# Redesigning a Nanobody Against a DUF4365 Protein, Round by Round

The target is a DUF4365 domain-containing protein from the FCB group of bacteria, and the sequence shown may be only one domain of it. The binder is a nanobody, changed by a few substitutions per round, always starting from the best design so far, the incumbent. Every structure and every verdict on binding here was computed; nothing was measured.

Target sequence: MYIFEISAPRGFGEVWAHGHLKGLVPALQKPSKEIDPNYSGQYDFVMDKKIRIEVKASRAVDFESNEPLYVKALSSDSPKRFNMNFQQLKTYCCDVFIWVAVWRNEIKYWVLSSHEVENDANYSPGQHRGNEGEGQLHLNERNISQYDKYRVASDQLKSAIRKAYKRQMTQTAK
Starting nanobody: DVQLQASGGGSVQAGGSLRLSCVASQNISNIYEVGWYRQVPGSQRERVALIRNGVAGYAGSVEGRFTISRDNAKNSIYLQMNNLKPEDSAVYYCRARNENSYWGQGTQVTVSS

The predicted pose of the binder on its target:
Amino acid sequence: MYIFEISAPRGFGEVWAHGHLKGLVPALQKPSKEIDPNYSGQYDFVMDKKIRIEVKASRAVDFESNEPLYVKALSSDSPKRFNMNFQQLKTYCCDVFIWVAVWRNEIKYWVLSSHEVENDANYSPGQHRGNEGEGQLHLNERNISQYDKYRVASDQLKSAIRKAYKRQMTQTAK
Amino acid sequence: DVQLQASGGGSVQAGGSLRLSCVASQNISNIYEVGWYRQVPGSQRERVALIRNGVAGYAGSVEGRFTISRDNAKNSIYLQMNNLKPEDSAVYYCRARNENSYWGQGTQVTVSS
Repeated sequence: MYIFEISAPRGFGEVWAHGHLKGLVPALQKPSKEIDPNYSGQYDFVMDKKIRIEVKASRAVDFESNEPLYVKALSSDSPKRFNMNFQQLKTYCCDVFIWVAVWRNEIKYWVLSSHEVENDANYSPGQHRGNEGEGQLHLNERNISQYDKYRVASDQLKSAIRKAYKRQMTQTAK
Repeated sequence: DVQLQASGGGSVQAGGSLRLSCVASQNISNIYEVGWYRQVPGSQRERVALIRNGVAGYAGSVEGRFTISRDNAKNSIYLQMNNLKPEDSAVYYCRARNENSYWGQGTQVTVSS
């Protein structure tokens, strides 16, 4: 039942998530200045030549464990308290976020517009006074269900990205 | 720190046109998103139009009638409003956004039947 083991730092985990997502959604393209003249490395993928996508990956880990990451990762049905953090959420740089959460036995996906992330109640904008474009999200057993409406199966990722982009570009609130 | 100055509001008859302008105090070429919002007394401010990484988006109520544009050389953001309706009456605010969000002071648009 164990899908895979992640033993690398968070940055290596994101490299894995990029490859994984390209396999699931071949329509994801590398960003380029031809598509986006202002591109300088600030987001991870482009889809449909216009949808700018940032990928964030994290592992669901035992909140109380001091063990190595591959030991403290939890099964999705574990009763234990967990901690799953998404950092450096730069909502001004992209249109759509894909969150990839790695449990010991499965991978879960959420697709949100940047507007939805920025206005989420659990989003903590900026760690420094005046840095409002970069934030964090701390997910745990108590708040994870609030995001069920953004949860998608792997075979629905392409359509979810398009739907989130539509919400990003046409939403009138705030 | 970017300061935005909005102008171009006024009174027009239904079916008329107005062009709103928003001038930034400094270079806006690195601004990721620019937009126009409007607010009617007693309501929340609503987004009317945006340009995000060169792509324009519009609220359904104004699509086909309003056009947002930006001129980076003039540090300016524009909203061309055609075929105005009484429900378009509001205070209009420009917004520019990077790591921070900057707002204009607002300009009143009044459309009479």

## How the starting design sits

Residues are counted sequentially along each chain, not by an antibody numbering scheme. In the predicted complex, CDR1 placed the binder's Tyr32 against the target's Tyr92 and Cys93. In CDR2, Leu50 and Val55 packed on the target's Met169, while the binder's Arg52 paired with Asp95 and sat close to the target's own Arg52, a like charge. In CDR3, Arg97 formed a salt bridge with the target's Glu118 and a hydrogen bond to Thr91, and Glu99 packed on Tyr92. From the framework, Arg47 reached the backbone of Gln168 and Gln171.

## CDR1 and the tip of CDR3

Round 1 tried Tyr32Thr/Asn98Asp. Tyr32 packed on the target's Tyr92 and Cys93; Asn98, in CDR3, only grazed Tyr92. In simulations of the complex, the double variant was predicted to bind more favorably than the starting design, and it became the incumbent. Thr32 and Asp98 each made only slight contact with Tyr92, but the binder's Glu33 and Arg47 gained hydrogen bonds to the target's His115, and the binder's Arg52 no longer sat close to its like-charged namesake. That relief may have helped, though the two substitutions can't be separated.

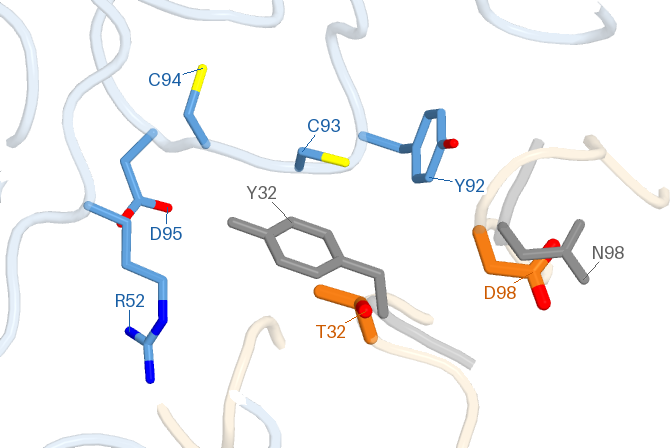
Tyr32Thr/Asn98Asp near the target's Tyr92 and Cys93, with the old side chains in gray, the new ones in orange and the target's residues in blue. Here and below, any dashes link polar atoms that lie close in one sampled model; the discussion ignores those that don't recur across predictions.

## Arg97 and its neighbors

Round 2 tried Arg52Trp/Arg97Thr. Arg52 held a salt bridge with the target's Asp95, hydrogen bonds to the backbone of Tyr92 and Cys94, and packing on Met169. Arg97 bridged to Glu118 and bonded to Thr91, both side chain and backbone. Given this pair, the model would expect strongly diminished binding, and the incumbent stayed. It found no reliable placement for the variant. Both substitutions remove a positive charge that faced an acid, a likely reason.

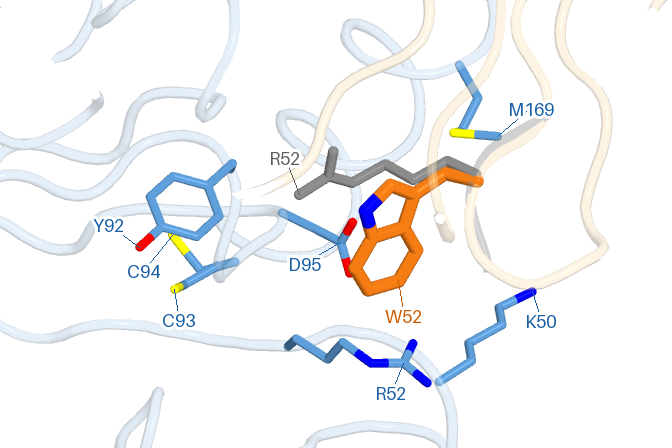
Arg52Trp laid onto the earlier pose, near the target's Asp95, Tyr92 and Met169.

Round 3 tried Tyr58Leu/Arg97Gln. Tyr58, in CDR2, met the target's Met169 through a backbone-to-backbone hydrogen bond; Arg97 had the same contacts as before. The computed classification was strongly affinity-reducing, so the incumbent was kept. No dependable pose emerged. Gln is polar but uncharged, so it can't replace the salt bridge to Glu118, which may explain the loss, though Tyr58Leu can't be excluded.

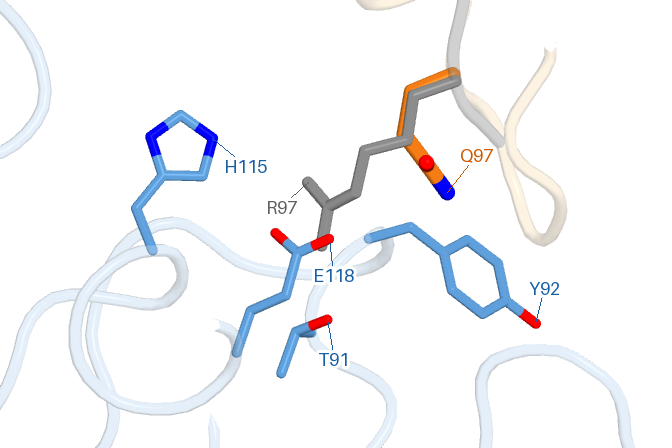
Arg97Gln laid onto the earlier pose, near the target's Glu118, Thr91 and Tyr92.

Round 4 tried Thr32Ile/Arg97Phe. Thr32 made only light contact with the target's Tyr92, while Arg97 still held Glu118 and Thr91. Incorporating both was predicted to reduce affinity greatly, and the incumbent was unchanged. The variant's position could not be modelled with confidence. Phe has neither the charge nor the hydrogen-bonding capacity of Arg, a probable cause.

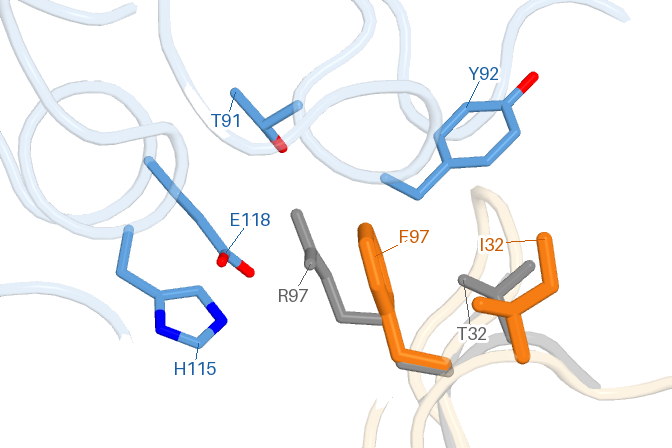
Thr32Ile/Arg97Phe laid onto the earlier pose, near the target's Tyr92, Thr91 and Glu118.

## The CDR3 tip and Arg95

Round 5 tried Asp98Tyr/Asn100Tyr. Asp98 brushed the target's Tyr92, and Asn100 brushed Glu132. The variant showed much reduced predicted binding, and the incumbent stood. No trustworthy interface was left to inspect. Two large rings replacing two smaller side chains may have been too bulky here, but the old contacts were too slight to settle it.

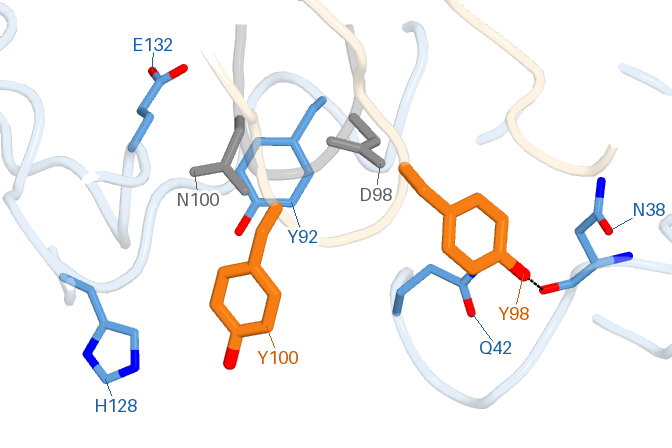
Asp98Tyr/Asn100Tyr near the target's Tyr92 and Glu132.

Round 6 tried Arg52His/Arg95Trp/Glu99Arg. Arg52 still paired with the target's Asp95, and Arg95, in CDR3, formed a salt bridge with Glu118. Glu99 packed on Tyr92 and shared a backbone-to-backbone hydrogen bond with Gly133. In simulations, the triple variant was predicted to bind far less favorably than the incumbent, which remained. Its pose was too uncertain to read. Trp can't supply Arg95's charge to Glu118, one plausible reason among three changes.

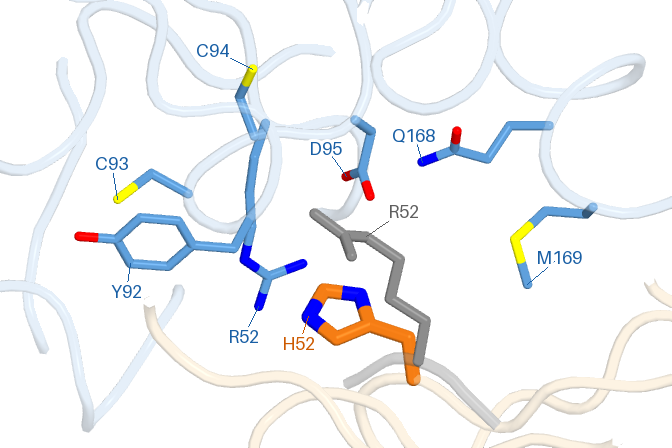
Arg52His laid onto the earlier pose, near the target's Asp95, Tyr92 and Met169.

Round 7 tried Gly57Ala/Arg95Tyr/Asp98Thr. Gly57, in CDR2, lay lightly against the target's Met169, Arg95 bridged to Glu118, and Asp98 touched Tyr92 only slightly. Given these changes, the model would expect binding to be severely diminished, so nothing was carried forward. Again it gave no firm placement. Losing the charge opposite Glu118 is the clearest suspect, but the round doesn't isolate it.

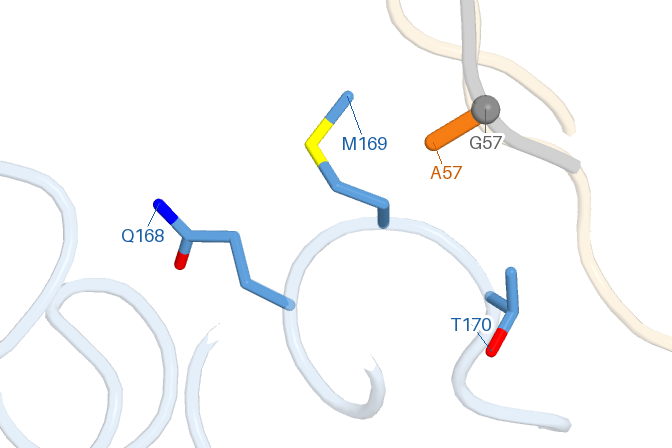
Gly57Ala laid onto the earlier pose, near the target's Met169, Gln168 and Thr170.

## Along CDR2, beside Met169

Round 8 tried Arg52Glu/Gly57Lys. Arg52 had its salt bridge to the target's Asp95, and Gly57 its light touch on Met169. The pair was classed, by prediction, as strongly affinity-reducing, and the incumbent held its place. No pose could be relied on. Glu52 would put a negative charge where Arg had met the negative Asp95, so repulsion is a reasonable inference.

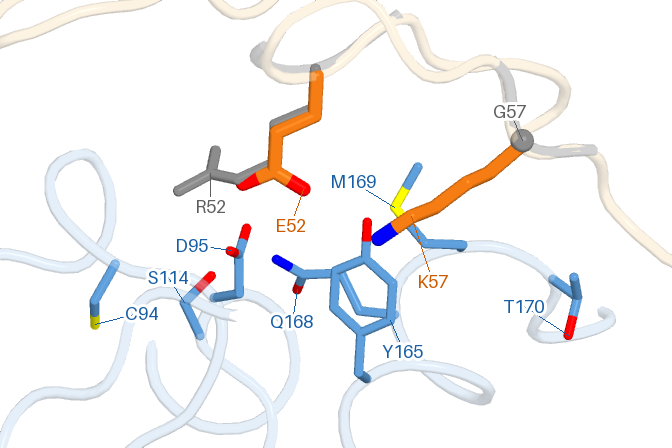
Arg52Glu/Gly57Lys laid onto the earlier pose, near the target's Asp95 and Met169.

Round 9 tried Leu50Gly/Arg52Lys. Leu50 packed on the target's Met169; Arg52 contacted Asp95, Met169 and the backbone of Tyr92 and Cys94. Incorporating both was expected to cut affinity sharply, and the incumbent stayed. The complex was not confidently modelled. Lys keeps the positive charge, but Gly has no side chain to cover Met169, which probably mattered.

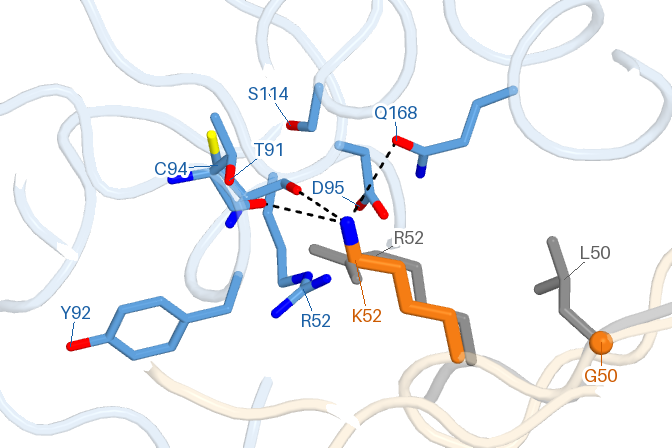
Leu50Gly/Arg52Lys near the target's Asp95, Tyr92 and Gln168.

Round 10 tried Tyr58Val/Glu99Ser. Tyr58 and Glu99 each made a backbone-to-backbone hydrogen bond, to the target's Met169 and Gly133 respectively, and Glu99 also packed on Tyr92. The variant showed essentially unchanged predicted binding, and the incumbent was retained. Both backbone bonds disappeared; Val58 lightly touched Met169 and Thr170, while Ser99 still packed on Tyr92. That surviving contact may have helped offset the losses.

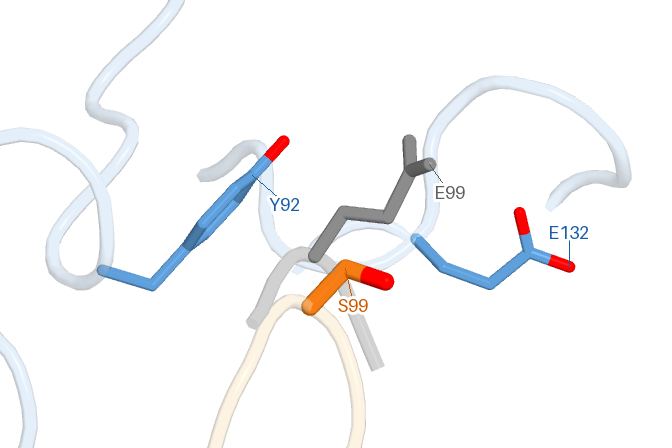
Glu99Ser near the target's Tyr92 and Glu132.

Round 11 tried Arg52Leu/Val55Arg/Tyr58Gln. Arg52 held the target's Asp95 and packed on Met169, Val55 also packed on Met169, and Tyr58 bonded to Met169 backbone to backbone. In simulations, this variant was predicted to bind more favorably than the incumbent and replaced it. Leu52 gave up the salt bridge but packed on Gln168 and Met169. Arg55 lay against Lys50, and Gln58 kept the backbone bond. The binder's Asn53 gained hydrogen bonds to Asp36 and Asn38, and its Gly60 gained a backbone-to-backbone bond with Thr170. Leu's greasy match to Met169 may have contributed, but the three changes came together.

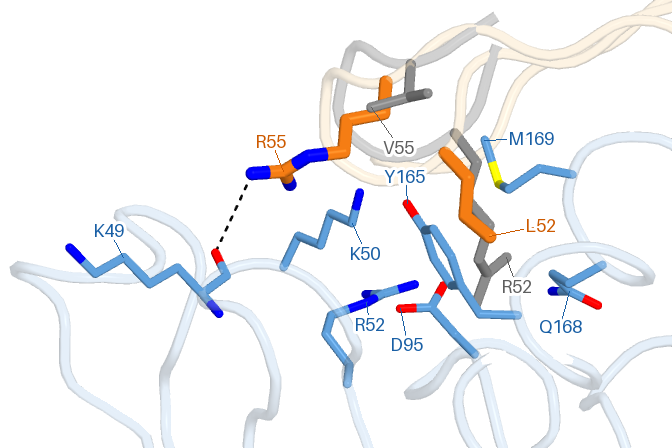
Arg52Leu/Val55Arg near the target's Met169, Gln168 and Lys50.

## Asn53, CDR1 and Glu99

Round 12 tried Asn53Gly/Arg97Lys. Asn53 now bonded to the target's Asp36 and Asn38 and packed on its Arg52, while Arg97 still held Glu118 and Thr91. Given this pair, the model would expect far weaker binding, and the incumbent survived. No confident contacts remained. Gly removes Asn53's polar side chain, and Lys, though charged, has fewer hydrogen-bonding groups than Arg; either could be responsible.

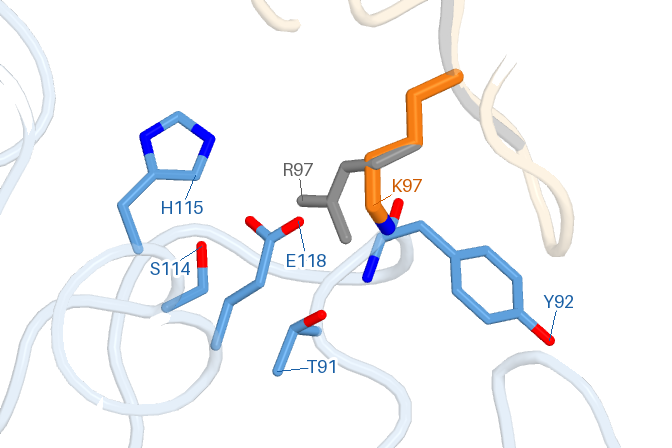
Arg97Lys laid onto the earlier pose, near the target's Glu118, Thr91 and Tyr92.

Round 13 tried Thr32Phe/Glu33Gly. Thr32 now packed on the target's Asn38, and Glu33 lightly touched Tyr92. The predicted classification was strongly affinity-reducing, leaving the incumbent in place. The modelled arrangement was unreliable. Phe is much larger than Thr, and Gly strips away an acidic side chain, but the contacts don't show which change did the harm.

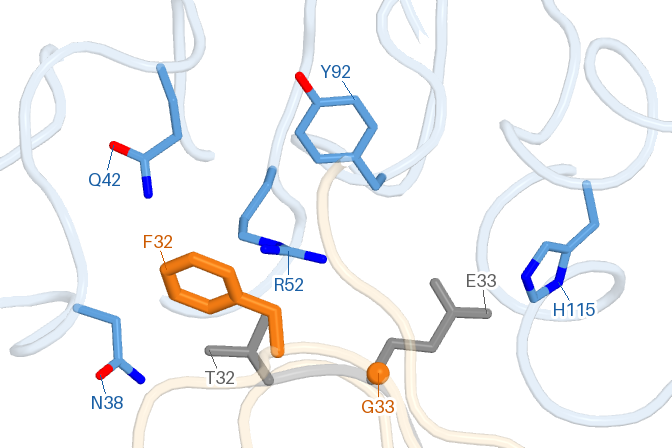
Thr32Phe/Glu33Gly laid onto the earlier pose, near the target's Asn38, Tyr92 and His115.

Round 14 tried Arg55Ile/Glu99Arg. Arg55 packed on the target's Lys50, and Glu99 on Tyr92. Incorporating both was predicted to lower affinity greatly, so the incumbent was untouched. The model could not settle on a pose. Glu99Arg reverses a charge, but the listed contacts don't explain the size of the loss.

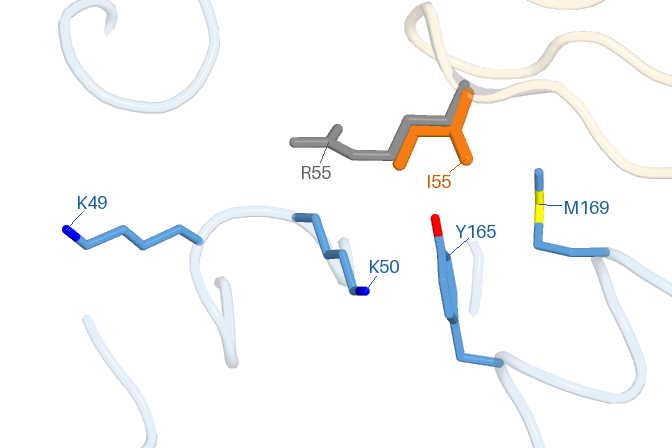
Arg55Ile laid onto the earlier pose, near the target's Lys50, Lys49 and Met169.

## Ala56, Gly57 and the CDR3 loop

Round 15 tried Ala56Ile/Asp98His. Ala56 barely met the target's Met169, and Asp98 barely met Tyr92. The variant showed improved predicted binding and became the new incumbent. Ile56 still made only faint contact, but His98 packed on Tyr92, and Glu99 gained a hydrogen bond to that same tyrosine. Gly60's bond with Thr170 was lost. An aromatic His beside an aromatic Tyr is a plausible source of the gain, though Ile56 came along with it.

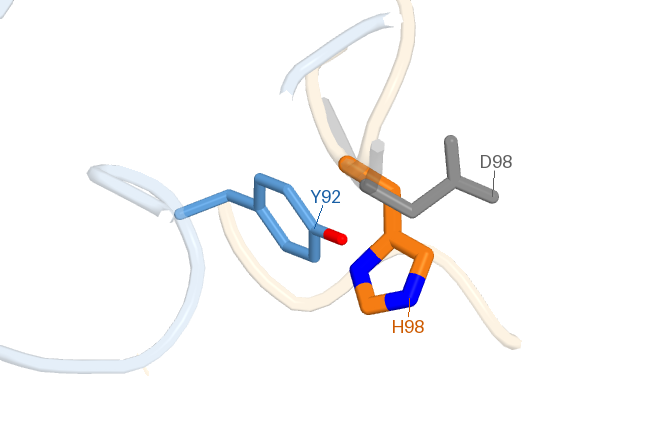
Asp98His near the target's Tyr92.

Round 16 tried Gly57Gln/Arg95Ser. Gly57 rested lightly near the target's Met169, and Arg95 bridged to Glu118. In simulations, the variant was predicted to bind far less favorably than the incumbent, which was kept. No clear pose was recovered. Ser is too short and uncharged to replace Arg95's salt bridge, a likely factor alongside the bulkier residue at 57.

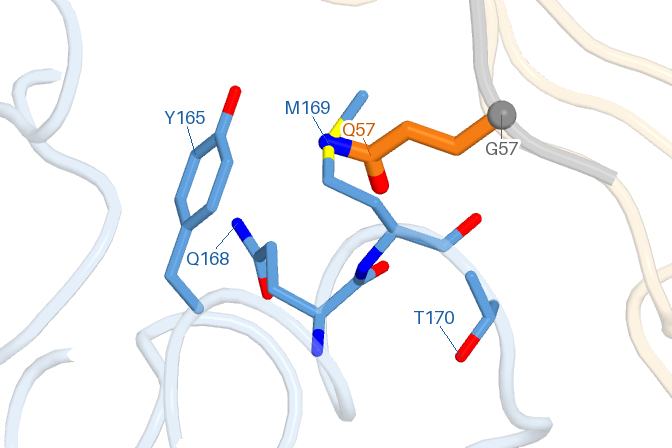
Gly57Gln laid onto the earlier pose, near the target's Met169, Gln168 and Tyr165.

The best design overall was therefore the one from round 15, predicted to bind far better than the start, with moderate confidence in its interface. It carries Thr32, Leu52, Arg55, Ile56, Gln58 and His98.

Final nanobody: DVQLQASGGGSVQAGGSLRLSCVASQNISNITEVGWYRQVPGSQRERVALILNGRIGQAGSVEGRFTISRDNAKNSIYLQMNNLKPEDSAVYYCRARHENSYWGQGTQVTVSS

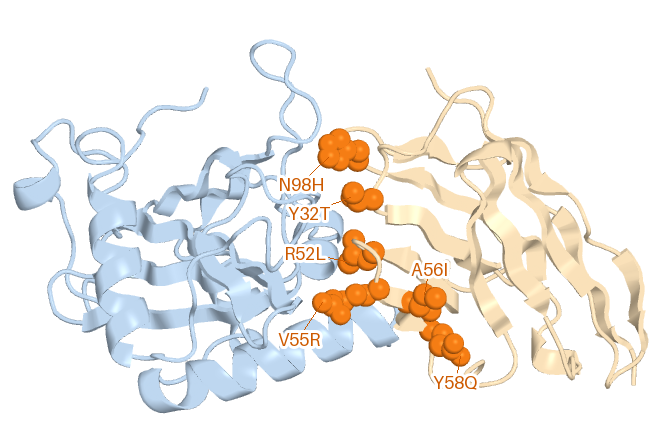
The whole final complex, with the target in pale blue, the binder in pale orange and the side chains that differ from the start as orange spheres.

## What this target wants from a binder

The predictions favor two arginines in CDR3, at 95 and 97, facing the target's Glu118. Every replacement tried at either position accompanied a large predicted loss, even Lys at 97, though always with another substitution. Arg97 also serves Thr91, so charge alone may not be enough.

Around Met169, they favor nonpolar side chains: Leu50 and, in the final design, Leu52. Arg52 was workable in earlier designs, but Trp, His, Glu and Lys there all appeared in combinations with large predicted losses. An acid at 52, near Asp95, looks especially risky. Gly57 is best left alone, since Ala, Lys and Gln all came with large losses. Position 58 seems more forgiving: Gln was part of an improvement and Val of a neutral round.

At the polar edge, Asn53 is worth keeping for Asp36 and Asn38, and Arg55 was accepted beside Lys50, despite the like charge. Against Tyr92, a modest aromatic such as His98 looks favorable, while Tyr98 fared badly alongside a second new Tyr. Glu99 can apparently become Ser, but Arg there featured in two large losses. At 32, small Thr fared better than Ile or Phe did in their combinations. Since no substitution was tested alone, these are preferences to test, not rules.